Editing a nanobody against an Oceanithermus NlpC/P60 family protein

Target, an NlpC/P60 family protein from Oceanithermus sp.: LTPEAFFARALAPLGRPYGWGGLTPEGPGLDCSRFVQDVFKVFGYRLPRDASAQCAATRAAIAFDAGEPHEARARKLAELDAGPALLCMPGHVMLYLGSVDGDHHAVHAFWAYKRQENGGEVTVPVRRVVVTSLDLGRGTDAGSLLERLTSVNLL

Starting nanobody, numbered sequentially along the chain: QVQLQESGGGLEQAGDSLRLSCAASGLTYSSGMMGWFRQAPGKEREFVAYILSGFGITYYTNSVKGRFTISRDNAKNTVYLQMNSLKPEDTAVYYCARADVMILSDEEEDFDYWGQGTQVTVSS

The two are predicted to dock like this:
Amino acid sequence: LTPEAFFARALAPLGRPYGWGGLTPEGPGLDCSRFVQDVFKVFGYRLPRDASAQCAATRAAIAFDAGEPHEARARKLAELDAGPALLCMPGHVMLYLGSVDGDHHAVHAFWAYKRQENGGEVTVPVRRVVVTSLDLGRGTDAGSLLERLTSVNLL
Amino acid sequence: QVQLQESGGGLEQAGDSLRLSCAASGLTYSSGMMGWFRQAPGKEREFVAYILSGFGITYYTNSVKGRFTISRDNAKNTVYLQMNSLKPEDTAVYYCARADVMILSDEEEDFDYWGQGTQVTVSS
């Protein structure tokens, strides 16, 4: 498993529809944990179906306290010296892509996020496999993706 | 608020080159998908090119491949469209667009923010 092979496989399904439980009205789709499962299956890993089970079955290399501020989390993540990693949070799992131009990134099958717009927060649907900065959502009630992590796990 | 400002449009002759710029301000995150669309008189707005920041992934509509190059300067939050070998068919208002999430999409509904546009006119 090389970084190039992982990167290529993880990005291949970009734009594919999100499906709760792996289904859409038009047929099979990807939810967050099915996406992760499918990527690592190619490399011989047999991860559990559910996001929480995937995170329980992999090694937490970084654990975050709930109140840990964004910058402290970013510093811990920047020190990670390892291969492919899962980004774990309640109800969601993502694949870490590393730091690009000083920003940490993930690829994931993603339902929606919140952003500040014209006097309030709005929910922005995604419903597809996307790449996001872990800064996404910063300044909102939910916090950034980075602020929502419970752990970073290695296979 | 995110604002996109295009510049660099003008009047050119066929075969000439022109570089468009799009400066982004109000960004919470520098990463994202940046693209160019264009609208010729009496036509629907159509996709030209996009770039996914930091990943070296670019994509072009077929009519501009080999002639146009999209590029980015992260330090200035600026995206460029270098247009070489201009044709009269390239005459349009060119719009810069941005999406906060990165997908491989040429659909305008997948972009969240839009500039006001800059006119490019190419005479024969």

All structures and binding effects described here are computed predictions, not measurements.

1. What does Thr28Gln + Ser30Gly + Asp110Gly do to the starting nanobody? It brings a predicted loss, so the start remains the reference, the best design so far. In CDR1, Gln28 gains a hydrogen bond to the backbone of the target's Gln116. The glycines, however, give up Ser30's hydrogen bond to target Asp103 and, in CDR3, Asp110's salt bridge with target Arg128, which probably outweighs that addition.

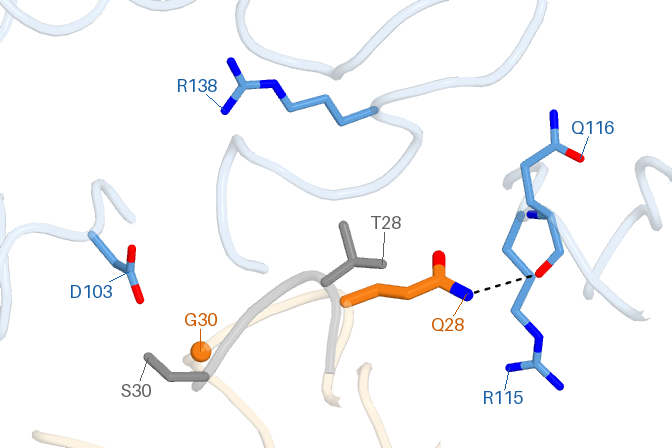
Thr28Gln + Ser30Gly near target Asp103, Gln116 and Arg138, with old side chains gray, new ones orange and target residues blue. Only one of the repeated predictions is pictured each time, with dashes for its possible hydrogen bonds; the text goes by what most predictions agree on, which may be fewer bonds.

2. How does Tyr29Phe + Leu52Phe + Ile103Leu fare? This variant is expected to be a stronger binder and becomes the reference. Phe29 keeps the packing against the target's Asp135 and Leu136 and adds Ser133. In CDR2, Phe52 reaches target Leu14 and Val131, where leucine had no lasting contact. In CDR3, Leu103 touches target Arg128 as well as Val130. Broader nonpolar packing is a plausible cause, though no edit can be singled out.

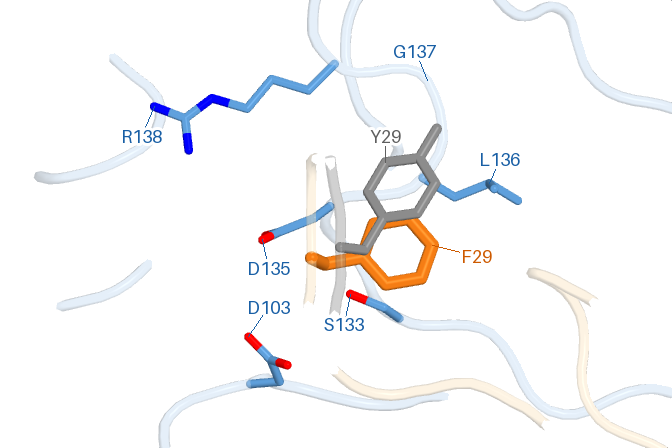
Tyr29Phe beside target Ser133, Asp135 and Leu136.

3. What comes of Met33Lys + Leu104Ile? A predicted gain, and both edits enter the reference. Neither residue at CDR1 position 33 holds a contact with the target, and Ile104 in CDR3 rests on target Leu14 just as leucine did. Nearby packing is reshuffled, but the contacts do not explain the improvement.

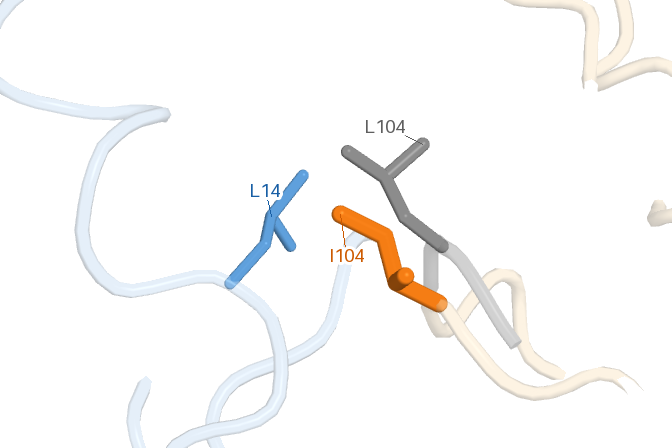
Leu104Ile next to target Leu14.

4. What happens with Phe52Gly + Ser53Arg + Val101Gly? The predicted loss is large, and the reference stays. No reliable bound arrangement emerges, so only the old contacts offer clues. The nanobody's Val101 had sat against the target's Tyr113, Val126, Val130, Thr132 and Leu136, while the two CDR2 residues made little contact. Glycine would empty that largely hydrophobic site and loosen CDR3, though the other edits may share the blame.

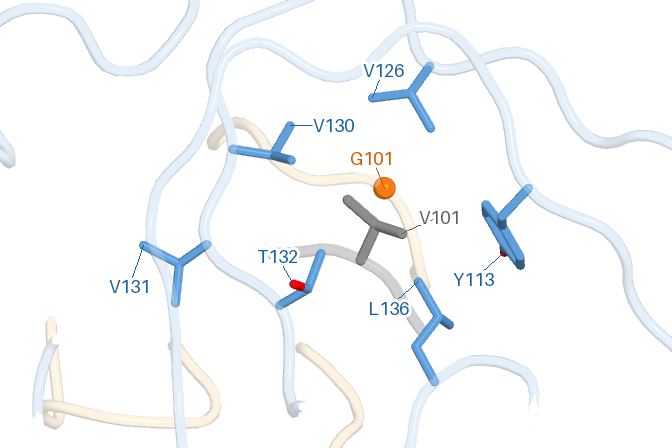
Val101Gly laid onto the earlier design's pose, among target Tyr113, Val126, Val130, Thr132 and Leu136.

5. Where does Phe29Tyr + Phe55Met lead? To a design expected to be a weaker binder, which is set aside. Phe55 in CDR2 covers the target's Leu97, Val100, His105 and Val131, whereas methionine reaches only Leu97. Tyr29 also lets go of target Ser133. A flat ring seems to fill the patch under position 55 better than a slender, flexible chain.

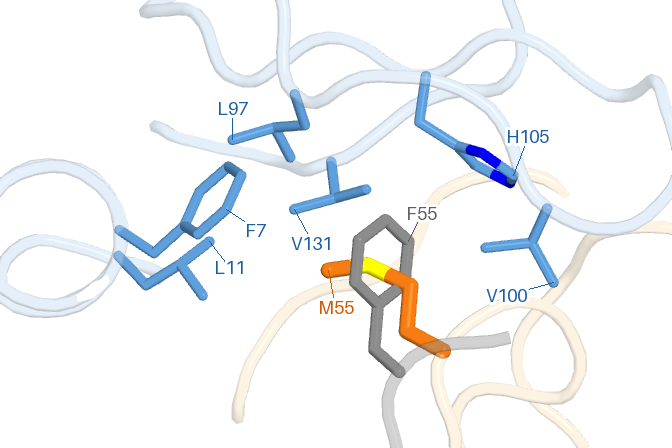
Phe55Met with target Leu97, Val100, His105 and Val131.

6. What is the effect of Ser53Tyr + Ile104Tyr? A large predicted gain makes this the new reference. Where serine made no lasting contact, Tyr53 lies against the target's Val100, Asp103 and His105 and hydrogen-bonds to Asp103, a bond the nanobody's Ser30 now loses. Tyr104 keeps target Leu14, adds Leu11 and hydrogen-bonds to Leu11's backbone. Both sites appear to suit a ring with a polar tip, though the two contributions cannot be separated.

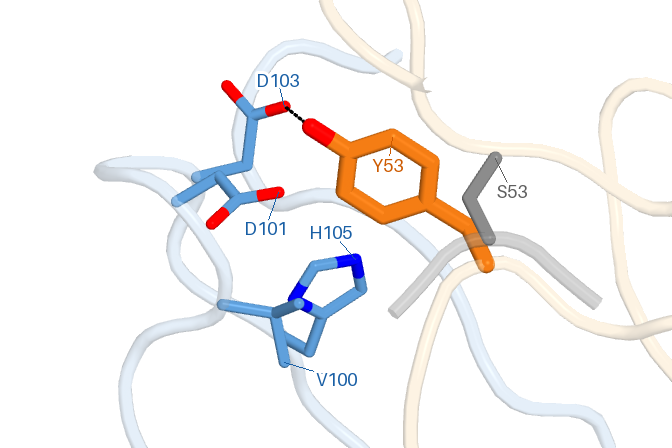
Ser53Tyr beside target Val100, Asp103 and His105.

7. How does Phe29Tyr + Phe52Leu compare? Restoring these starting residues gives a predicted loss, and the reference stands. Tyr29 keeps the same partners as phenylalanine this time, but Leu52 only grazes the target's Leu14, on which Phe52 rested. The nanobody's Tyr53 also moves its hydrogen bond from target Asp103 to Asp101. The ring at 52 may help hold CDR2 in place.

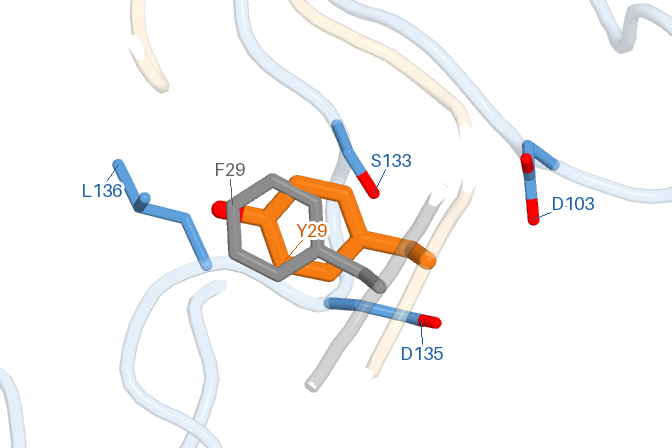
Phe29Tyr near target Ser133, Asp135 and Leu136.

8. What about Phe52His + Leu103Trp? It is expected to be a much weaker binder and is dropped. The more polar His52 leaves the target's Leu14 and just brushes Val131. Trp103 meets the same target residues as leucine, Gly15, Arg128 and Val130, so its bulk adds no partner. The nanobody's Tyr53 slips off target Asp103 and His105, suggesting that one or both edits disturb how CDR2 sits.

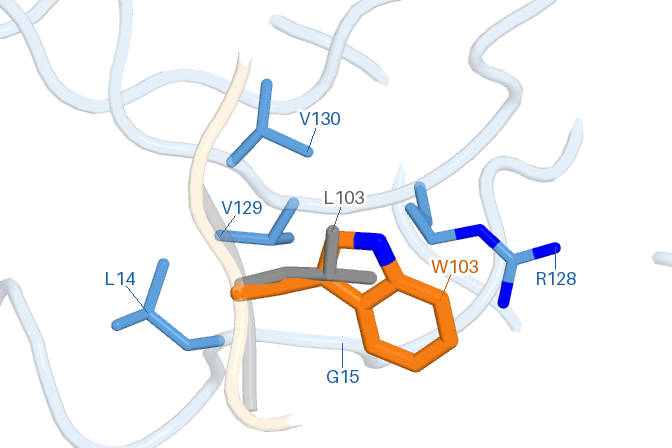
Leu103Trp with target Gly15, Arg128 and Val130.

9. What follows from Tyr53Leu + Gly54Leu + Tyr104Glu? A large predicted loss leaves the reference as it is. The model cannot place this variant with confidence. Leucine cannot supply Tyr53's hydrogen bond to the target's Asp103, and glutamate would bring charge to target Leu11 and Leu14. Gly54, which only skimmed target Val100, may also allow a CDR2 turn that leucine resists.

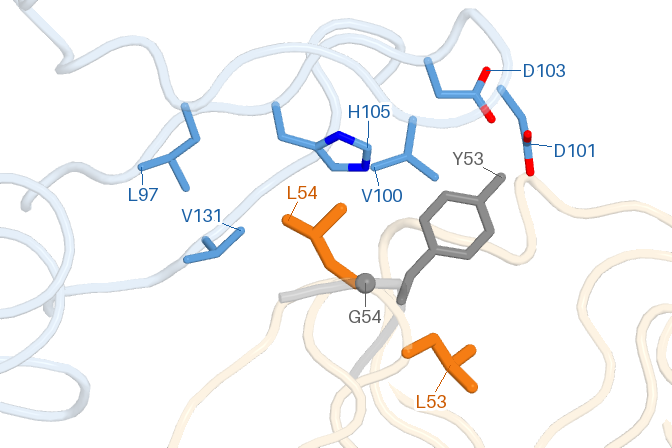
Tyr53Leu + Gly54Leu near target Val100, Asp103 and His105.

10. How does the nanobody respond to Ser31Asn + Asp112Ser? With a large predicted loss, so neither edit is kept. Ser31 in CDR1 nestled against the target's His105 and hydrogen-bonded to it; the longer asparagine does neither, and neighboring Phe29 loses target Ser133 and Asp135. In CDR3, Ser112 offers target Arg115 a hydrogen bond in place of a salt bridge. A poorer fit and a missing charge may both count.

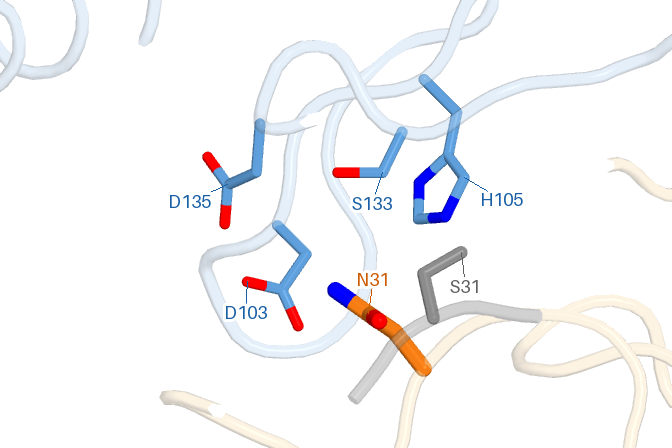
Ser31Asn among target Asp103, His105, Ser133 and Asp135.

11. What does Phe52Leu + Asp100Lys + Asp112Leu bring? The result is expected to be a far weaker binder, and the reference holds. No dependable complex is predicted. Both CDR3 aspartates had formed salt bridges with the target's Arg115; the edits remove both and put a positive lysine near that arginine. Repulsion is a likely factor, along with losing the Phe52 ring from target Leu14.

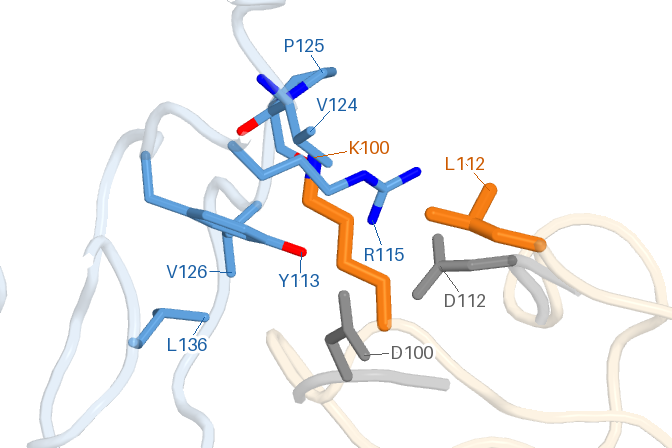
Asp100Lys + Asp112Leu laid onto the earlier design's pose, near target Tyr113 and Arg115.

12. Does Ile57Leu + Leu103Val change anything? Yes, there is a predicted loss, and the pair is discarded. Position 57 in CDR2 gives up only a glancing touch on the target's Leu11. The shorter Val103 keeps target Arg128 and Val130 but misses Gly15, and the nanobody's Tyr104 loses its hydrogen bond to target Leu11. This stretch of CDR3 may sit less snugly, with nothing gained in return.

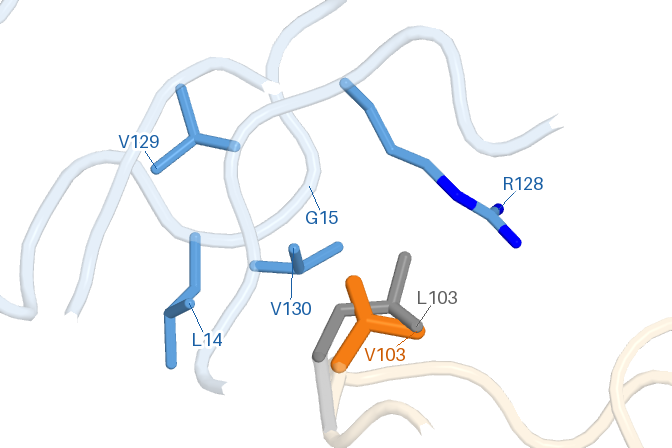
Leu103Val with target Gly15, Arg128 and Val130.

13. How does Phe29Tyr + Leu103Asp + Tyr104Pro turn out? Predicted binding is about level, so the reference is retained. Tyr29 loses the target's Ser133, and Pro104 keeps target Leu14 but forfeits Leu11 and its hydrogen bond. The nanobody's new Asp103 loses target Gly15, yet stays against Arg128 and Val130 and forms a salt bridge with Arg128. That charge pair may offset the lost contacts.

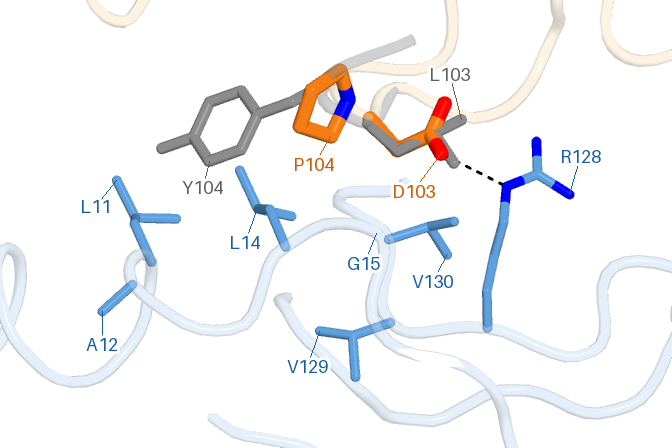
Leu103Asp + Tyr104Pro near target Leu11, Leu14, Arg128 and Val130.

14. What results from Asp100Tyr + Val101His? A large predicted loss, and the reference is unchanged. The variant has no trustworthy placement on the target. Tyrosine cannot reproduce Asp100's salt bridge with the target's Arg115, and histidine is bulkier and more polar than the valine that fitted against target Tyr113, Val130 and Thr132. Either change could unseat CDR3.

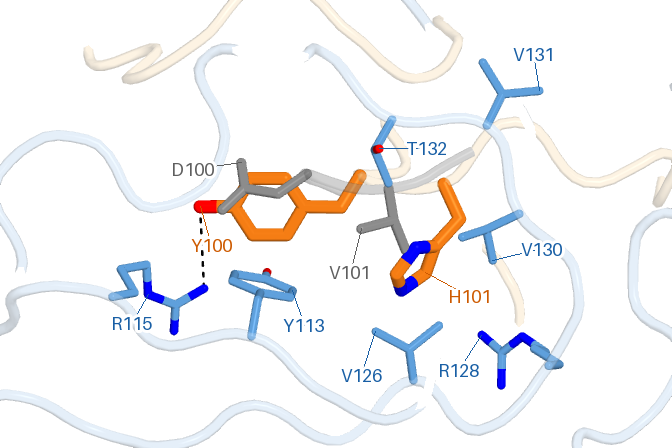
Asp100Tyr + Val101His among target Tyr113, Arg115, Val130 and Thr132.

15. What does Phe55Leu + Tyr104Met do? It is expected to be a weaker binder and is not adopted. Leu55 keeps the target's Val131 but loses Leu97, Val100 and His105, so leucine, like methionine, covers less of this patch than phenylalanine. Met104 retains target Leu14 without reaching Leu11. Hydrophobic character alone apparently does not replace these two rings.

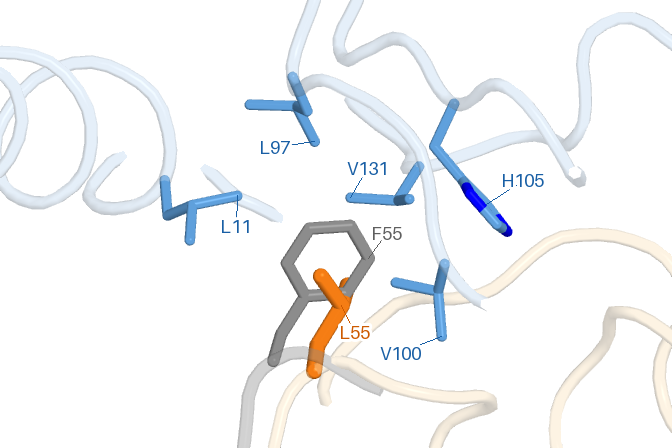
Phe55Leu with target Leu97, Val100, His105 and Val131.

The best design is the reference from trial 6, which is expected to be a much stronger binder than the start. It carries Tyr29Phe + Met33Lys + Leu52Phe + Ser53Tyr + Ile103Leu + Leu104Tyr, and its interface is modelled with confidence.

Final sequence: QVQLQESGGGLEQAGDSLRLSCAASGLTFSSGKMGWFRQAPGKEREFVAYIFYGFGITYYTNSVKGRFTISRDNAKNTVYLQMNSLKPEDTAVYYCARADVMLYSDEEEDFDYWGQGTQVTVSS

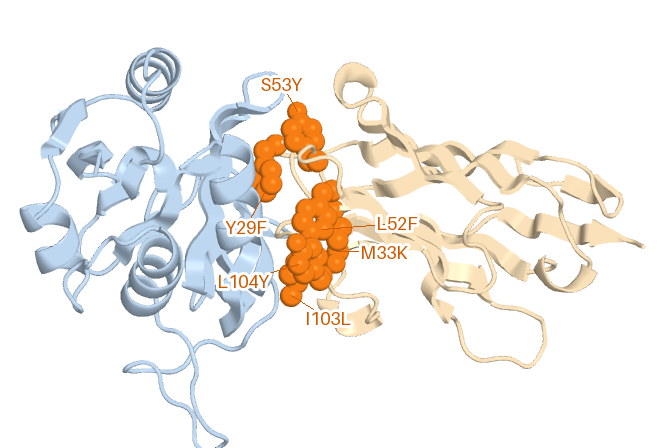
The whole final complex, with the target pale blue, the nanobody pale orange and side chains that differ from the start as orange spheres.

What does this target want from a binder? Although edits were always tested in groups, the predictions favor aromatic rings in CDR2: Phe52 on the target's Leu14, Tyr53 bonding to its Asp103, and Phe55 across its Leu97, Val100, His105 and Val131. In CDR1 they favor a small Ser31 at target His105 and, less clearly, Phe29 by target Leu136.

In CDR3 they favor a compact, nonpolar Val101 against target Tyr113, Val130 and Thr132, beside Met102, whose backbone hydrogen-bonds to that of target Val131. Leucine suits position 103, with aspartate a possible alternative facing target Arg128, and tyrosine suits 104, over target Leu11 and Leu14. The nanobody's Asp100 and Asp112 pair with target Arg115, and its Asp110 with Arg128.

The predictions argue against removing those acidic side chains, replacing the CDR2 rings, putting glycine or histidine at 101, or adding bulk at 31 or 103.